Client: The target is phosphoheptose isomerase, possibly one domain of it, and the binder is a 65-residue minibinder. Nothing here is measured: the structures are modelled, and each outcome reflects how a structure prediction model scores that variant's interface.
Target sequence: MEDKISSAISRHIAAASVLAGDHAALAPIAELLARTVLAGGKILVCGNGGSAADSQHIAAELVGRFKKERRAIAAISLTTDTSILTALANDYGFESVFERQVEALGREGDLLIAISTSGSSPNVLKAAVKARKAGLSVVGFFGKNGGAILPHCDLAFLAPETDTPRVQELHILAAHIICELAEDAVAGK
Starting binder: GPIEIKEPDLVITYYPFSDGEAGLVKVEWKNKERSEVTEKDEKRRVELAKEFQKIVEEYQKEKEQ

Backbone model:
């Protein structure tokens, strides 16, 4: 029991320390997010399990505010409407539950944030492929080895971990930083 | 520093973190707007990105040692 607690915390600290050494690596993602917003585009976010909660968290940071008063940013988590999710899963299969929402809601110039700790979740992959065909930019959040989704991204953050809970911790850390930077970029406009 | 694969119209760049285990991957078309990207272009992009992932994985393994 104590060994698992110590190991989890130590791995988190080690991975976060890697990020502390290169804070500039997140700037391109924040810049793309800000450019999307300033051009009138919206942000779609998807992921499974804990990454579905992360999708909702990110959308809340953008629609609400992070630290500065500014206009609401158009953002939608694709993980929230159980009627849509169950209908799509039932009629088209679980692999299609994000892809079809991207088809319905995505427009050229919008941005998809695709979250997958494995980098290979089939429903996230299909969403990324659909987003590219529809003219959206795609940003990926993955583990250190990337995965099958990475080739479909314009930018991909590779967290320095392989263990799903640790990867998700780094994803939300990076997402908070990105939301703050993007908020700063749009607040003066 | 950054690791790149360059084609005449496609650049893929890996910006490793200081320990080499993670980072940012950027894929950009040069001299070609997104609306000009064909299905053949997308196939080429995917194949080059897969080759690049192998390079990134090898770099990460070397940093772990």
């Amino acid at each position: 029991m104590e060994d698992k607690i110590s190991s989890a915390i130590s791995r988190h600290i080690a991975a976060a320390s890697v990020l502390a050494g290169d804070h500039a690596a997140l700037a391109p993602i924040a810049e793309l997010l800000a450019r999307t917003v300033l051009a009138g585009g919206k942000i779609l976010v998807c992921g499974n399990g804990g990454s579905a909660a992360d999708s909702q968290h990110i959308a809340a940071e953008l629609v609400g505010r992070f630290k500065k008063e500014r206009r609401a940013i158009a953002a939608i988590s694709l993980t929230t409407d159980t009627s849509i999710l169950t209908a799509l899963a039932n009629d088209y299969g679980f692999e299609s539950v994000f892809e079809r929402q991207v088809e319905a809601l995505g427009r050229e110039g919008d941005l998809l944030i695709a979250i997958s700790t494995s980098g290979s979740s089939p429903n996230v992959l299909k969403a990324a492929v659909k987003a590219r065909k529809a003219g959206l930019s795609v940003v990926g959040f993955f583990g250190k080895n990337g995965g099958a989704i990475l080739p479909h991204c314009d930018l991909a953050f590779l967290a320095p971990e392989t263990d799903t809970p640790r990867v998700q911790e780094l994803h939300i850390l990076a997402a908070h930083i990105i939301c703050e930077l993007a908020e700063d970029a749009v607040a003066g406009k | 520093g950054p690791i790149e694969i360059k084609e005449p119209d496609l650049v893929i760049t890996y910006y490793p973190f200081s320990d080499g285990e993670a980072g940012l991957v950027k894929v950009e078309w040069k001299n070609k707007e997104r609306s000009e990207v064909t299905e053949k272009d997308e196939k080429r992009r995917v194949e080059l990105a897969k080759e690049f992932q192998k390079i990134v994985e090898e770099y990460q393994k070397e940093k772990e040692q």
How does the starting design sit?

Consultant: In the model, a binder strand around G23 to V27 pairs backbone to backbone with the target's L158, A156 and D154. Beside it, binder F17 and L24 rest on the target's helices, F17 against V18, L19, D22 and F157, L24 against A25, P28 and I29. A long binder helix covers the target's loops: E42 forms a salt bridge with R132, A49 meets P151, and E64 forms a salt bridge with K144. This is the first template.

Client: Round one is F17H/K50N/E64V. F17 sits in that greasy patch, K50 only grazes the target's P151, and E64 holds K144. What happens?

Consultant: The set is predicted to be strongly damaging, so the template stays. The model no longer places the binder with confidence, leaving no new contacts to read. Histidine is more polar than phenylalanine and valine cannot pair with a lysine, but the three changes can't be separated.

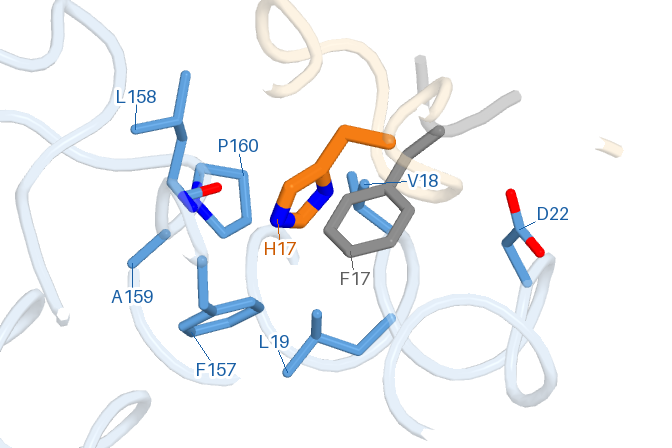
F17H laid onto the earlier pose, near target V18, L19, D22 and F157; the old side chain is gray, the new one orange and the target's residues blue. Here and below, any dashes link polar atoms that lie close in one sampled model; the text follows the consensus of the predictions, so the two can differ.

Client: Next, F17Y/L24K/K26R on the same template. K26 lies along the target's L155; F17 and L24 are as described. Does this set fare differently?

Consultant: No, it is far less likely to bind, by the model, and the placement is again unreliable. Lysine at 24 looks the plainest mismatch, a charge facing alanine, proline and isoleucine. That is an inference, and the blame may be shared.

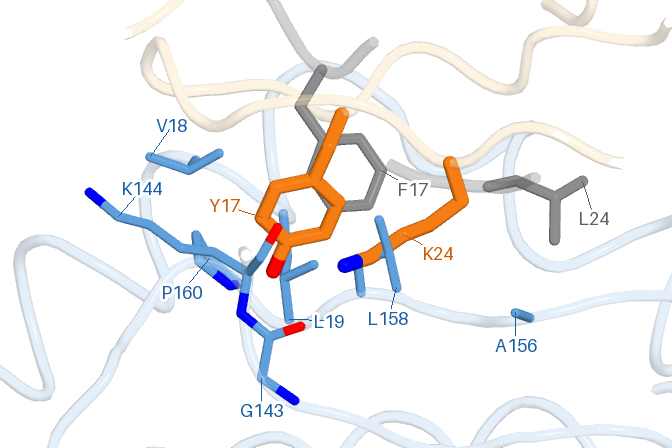
F17Y and L24K laid onto the earlier pose, with target V18, L19, K144 and L158 among the residues drawn.

Client: Now a single change, A22K. The alanine is in a binder loop, against the target's L158 and P160.

Consultant: It comes out far behind in the prediction, with no dependable pose, and the template holds. Here the change stands alone, so position 22 is responsible. A long, charged chain probably suits a spot lined by leucine and proline badly.

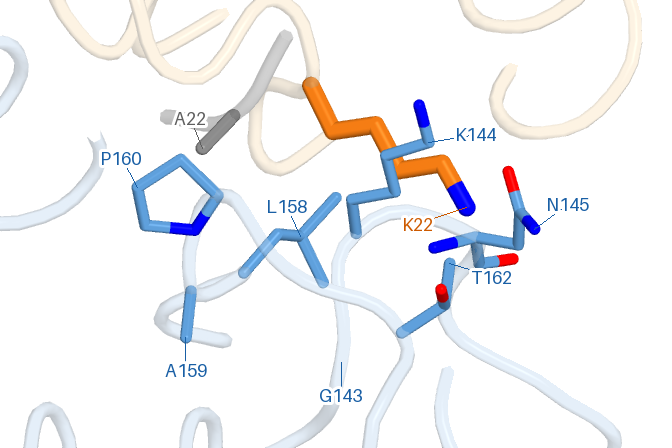
A22K laid onto the earlier pose, near target K144, L158, A159 and P160.

Client: E42F/R45L turns to the helix. E42 has its salt bridge with the target's R132. R45 lies against R132 too, despite the like charge, and its side chain hydrogen-bonds to the backbone of P151 and C153. What if both become greasy?

Consultant: The pair is expected to reduce affinity severely, and the model loses its confident placement. Neither new side chain can form the salt bridge or hydrogen bonds of the old ones, which may be the reason. Which loss matters more is unknown.

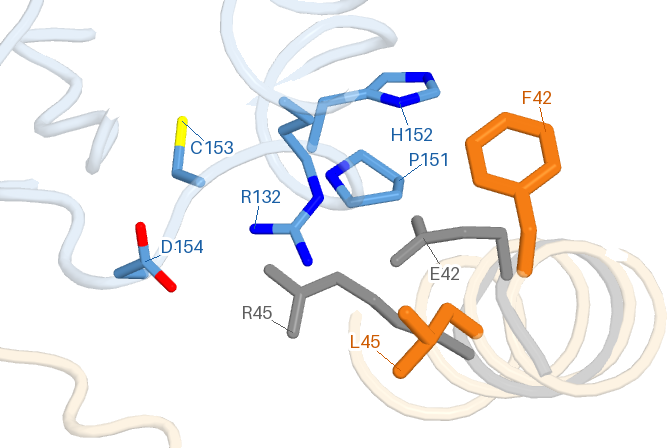
E42F and R45L laid onto the earlier pose, near target R132, P151, H152, C153 and D154.

Client: Back to position 22, with A22G. The template still has alanine there, touching the target's L158 and P160. What does removing the side chain do?

Consultant: It is much more likely to bind, by the model, and becomes the new template. G22 makes only light contact with the target's K144, L158, A159 and P160, while binder K50 gains contact with P151. Less bulk may let this loop sit more comfortably.

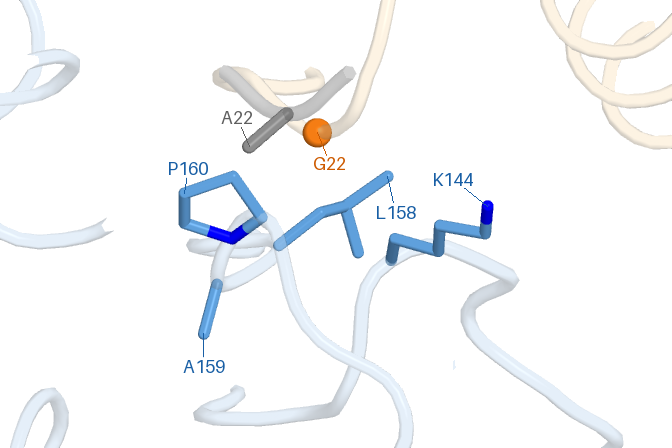
A22G near target K144, L158, A159 and P160.

Client: With G22 in place, V25D is tried. V25 touches the target's L150 and L158, and its backbone pairs with A156.

Consultant: The change is predicted to be severely damaging, and no reliable pose remains. The likely reason is a negative charge placed between two leucines. The template is unchanged.

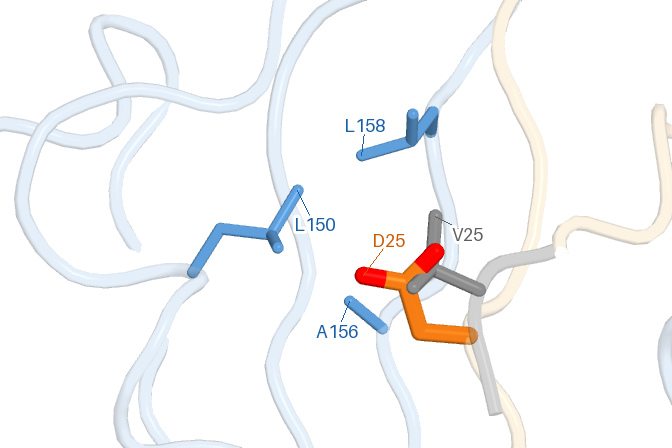
V25D laid onto the earlier pose, near target L150, A156 and L158.

Client: F17R/S18G/E64Y comes next. In this template F17 touches the target's V18, L19, D22, A25 and P160. S18 hydrogen-bonds to D22 through both backbone and side chain, and E64 still pairs with K144.

Consultant: This set also falls far behind in the prediction, without a trustworthy pose. Arginine could in principle attract the target's D22, but it gives up a greasy ring in a largely greasy patch. The other two changes may contribute as well.

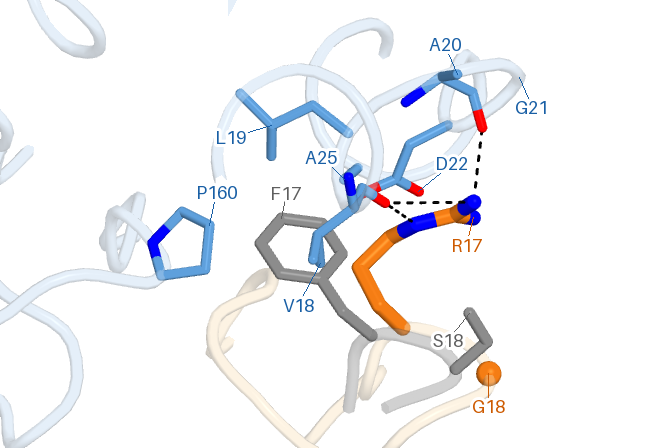
F17R and S18G near target V18, L19, D22, A25 and P160.

Client: E42W is on its own. The glutamate's contact is the salt bridge with the target's R132. Can a large aromatic ring replace it?

Consultant: Not fully: it is expected to reduce affinity, though the pose survives. W42 does lie against R132, and binder E21 gains contact with P160. But R45 loses its closeness to R132 and its hydrogen bond to the P151 backbone. An opposite charge seems to serve arginine better here than a ring.

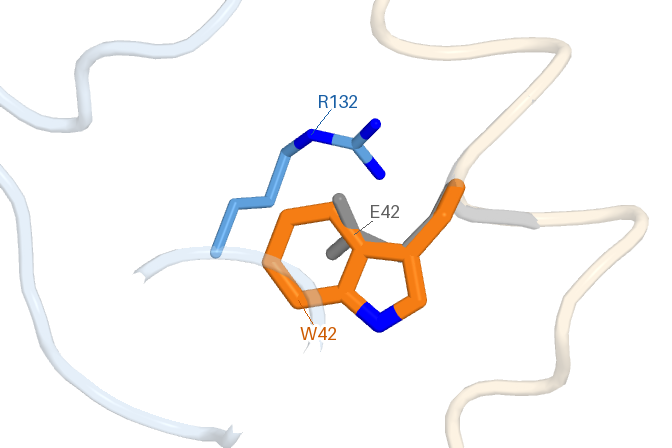
E42W beside target R132.

Client: V25I/E33T/D41E goes onto the G22 template. V25 has the contacts given earlier, while E33 and D41 have no steady contact with the target.

Consultant: The set is predicted to be advantageous, and all three changes are carried forward. I25 keeps the same contacts as valine, T33 and E41 still touch nothing steadily, and Q53 loses a hydrogen bond to the N145 backbone. So the contacts don't explain the gain, and it can't be assigned to one change.

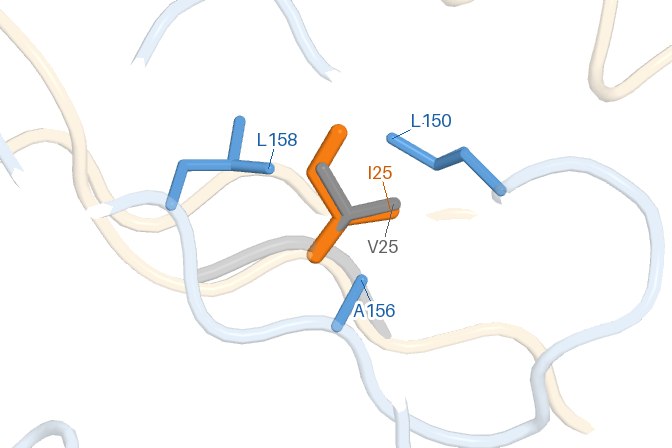
V25I near target L150, A156 and L158.

Client: Now A49E on the new template. A49 sits on the helix against the target's P151.

Consultant: This one is less likely to bind, by the model. E49 still touches P151, and Q53 regains its hydrogen bond to the N145 backbone. Yet R45 loses its hydrogen bond to the C153 backbone and its salt bridge with D154. A charged side chain probably gains little from proline.

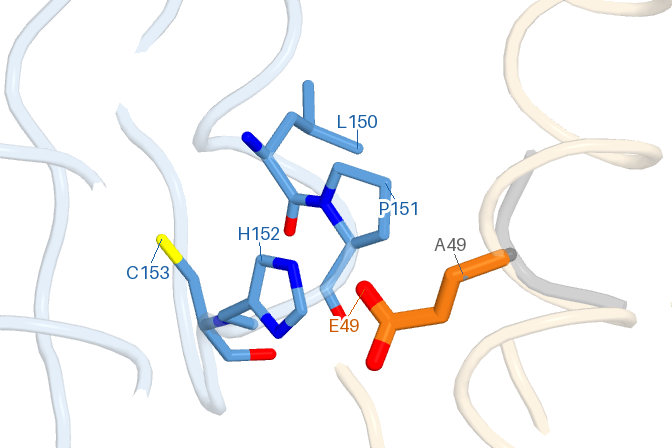
A49E near target L150, P151, H152 and C153.

Client: I12A/F52M involves two binder residues with no steady target contact, one on a strand and one on the helix. Does anything change?

Consultant: Yes, the pair comes out ahead in the prediction and joins the template. Neither new residue touches the target, and R45 even loses its salt bridge with D154. Nothing at the interface accounts for the gain, and the two changes can't be told apart.

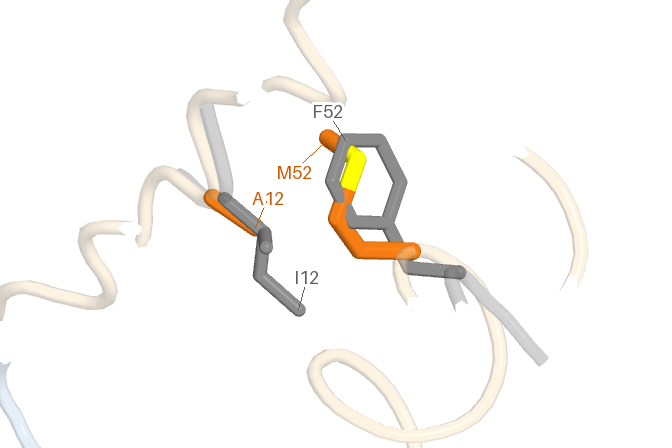
I12A and F52M, with no target residue close enough to be drawn.

Client: D19E/E21R/V27I follows. D19 touches the target's V18, E21 forms a salt bridge with K144, and V27 pairs through its backbone with D154.

Consultant: The outcome is level with the template, so the set is tolerated but not adopted. E19 loses its steady contact, R21 moves to V18 and P160 and hydrogen-bonds to the P160 backbone, and I27 keeps its pairing. Elsewhere, R45 regains D154 while E64 loses K144. Gains and losses may simply cancel.

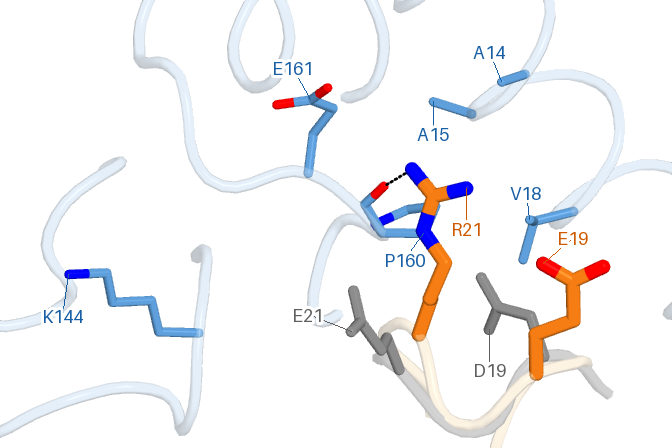
D19E and E21R near target V18, K144, P160 and E161.

Client: What about G23W/R34H? G23 pairs through its backbone with the target's L158. R34 is close to R132, a like charge, and its side chain hydrogen-bonds to the L136 backbone.

Consultant: Together they are predicted to be very damaging, with no dependable pose. Tryptophan is far bulkier than glycine and may crowd the paired strand, but the share owed to H34 is unknown.

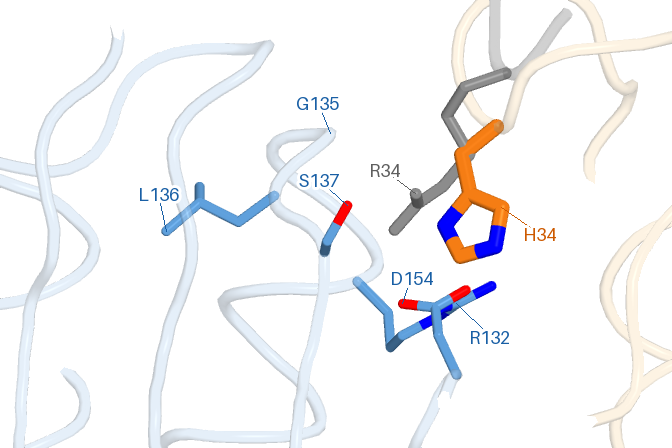
R34H laid onto the earlier pose, near target R132, L136, S137 and D154.

Client: G22I/V27K/S35R is next. G22 has its light contacts, V27 its backbone pairing with D154, and S35 just reaches the target's E108.

Consultant: It is expected to weaken affinity drastically, and the pose can't be trusted. Bulk at position 22 is one suspect, given how A22K fared, but this round doesn't isolate it.

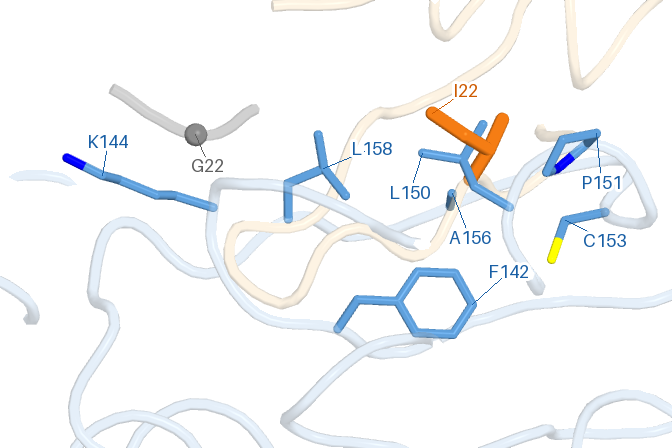
G22I laid onto the earlier pose, near target K144, L150, A156 and L158.

Client: G22A by itself puts the starting residue back into the current template. Does glycine still matter?

Consultant: It appears to: alanine comes out behind. A22 makes fuller contact with the target's K144, L158, A159 and P160, yet the prediction drops. More contact isn't always better, and even a methyl group may be too much here.

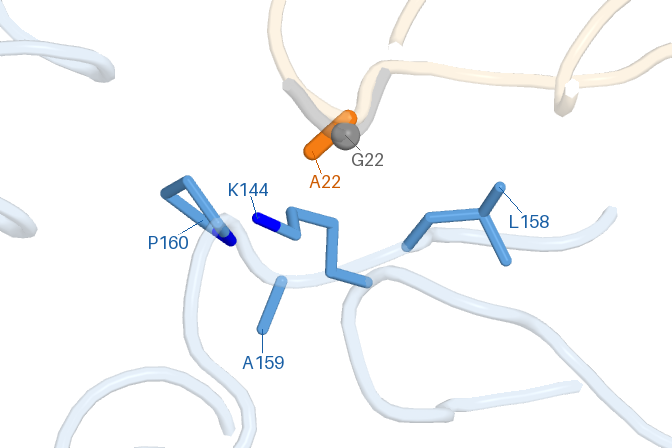
G22A near target K144, L158, A159 and P160.

Client: E21G removes the side chain that forms a salt bridge with the target's K144. How much is that bridge worth?

Consultant: Very little, by the model: the change is tolerated, with no real difference from the template, which stays. G21 only brushes V18, K144 and P160. Binder E64 also pairs with K144, which may soften the loss.

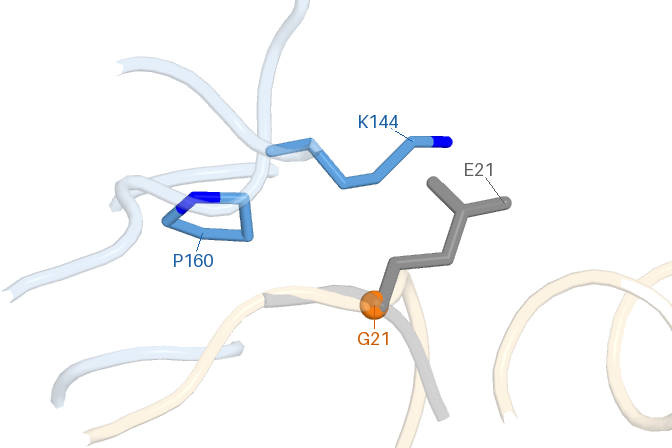
E21G near target K144 and P160.

Client: R34G/R45N takes away two arginines. R34 hydrogen-bonds to the target's L136 backbone, R45 to the backbones of P151 and C153.

Consultant: The double change is far less likely to bind, by the model. G34 just meets K133 and N45 touches H152. W29 reaches R132 and K32 pairs with D154, but E42 loses its salt bridge with R132. Shorter, uncharged residues probably can't replace the arginines' reach, though the two aren't separated.

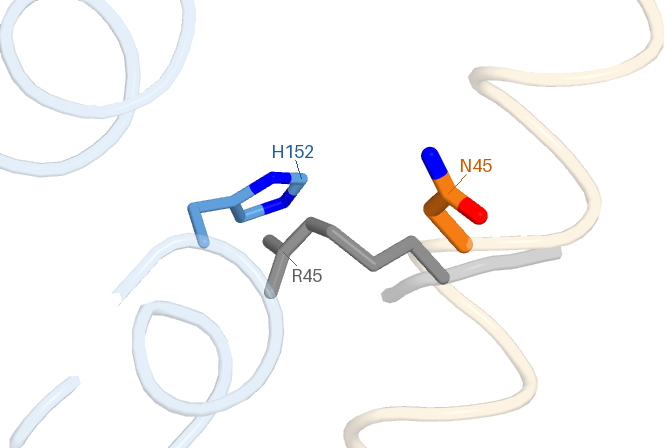
R45N near target H152, with the old binder laid onto the new pose.

Client: Last, G22A/R34K. G22 and R34 have the template contacts already described.

Consultant: The pair is expected to reduce affinity. A22 touches L158 and P160, while K34 hydrogen-bonds to S137 and forms a salt bridge with D154. G22A alone is already unfavorable, so K34 can't be judged from this round.

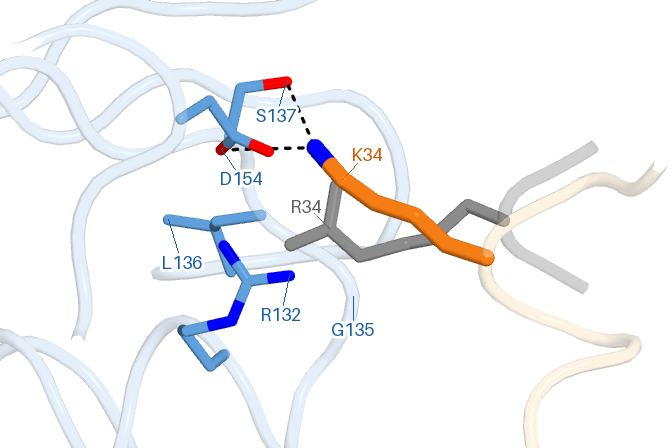
R34K near target R132, L136, S137 and D154.

Client: Which design finishes as the best?

Consultant: The template set by I12A/F52M, which also carries A22G and V25I/E33T/D41E. By the model it is far more likely to bind than the starting design.
Final binder: GPIEIKEPDLVATYYPFSDGEGGLIKVEWKNKTRSEVTEKEEKRRVELAKEMQKIVEEYQKEKEQ

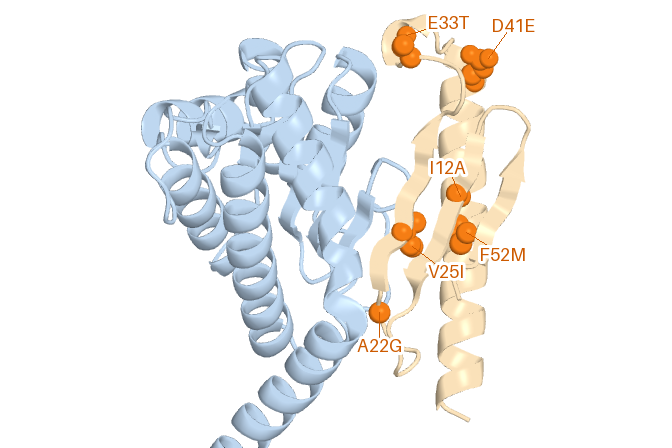
The whole final complex, target pale blue and binder pale orange, with the side chains that differ from the start as orange spheres.

Client: What does this target want from a binder?

Consultant: The predictions favor a strand that pairs with the target's 154 to 158 stretch, with a greasy residue at 25 between L150 and L158; aspartate there is strongly disfavored. Position 22 wants glycine, since alanine and lysine each fare worse alone.

They also favor keeping F17 and L24 greasy against the target's helices, though every replacement there is tested in company. On the helix, an acid at 42 suits R132 better than tryptophan does, and a small residue at 49 suits P151 better than glutamate. R45 looks worth keeping for its bonds to the loop backbone, but it is never tested alone, and neither is R34. Position 21 is forgiving.

Avoid charge in the greasy patches and bulk at 22. And leave room for changes away from the interface: I12A/F52M helps in the prediction for reasons the contacts don't show.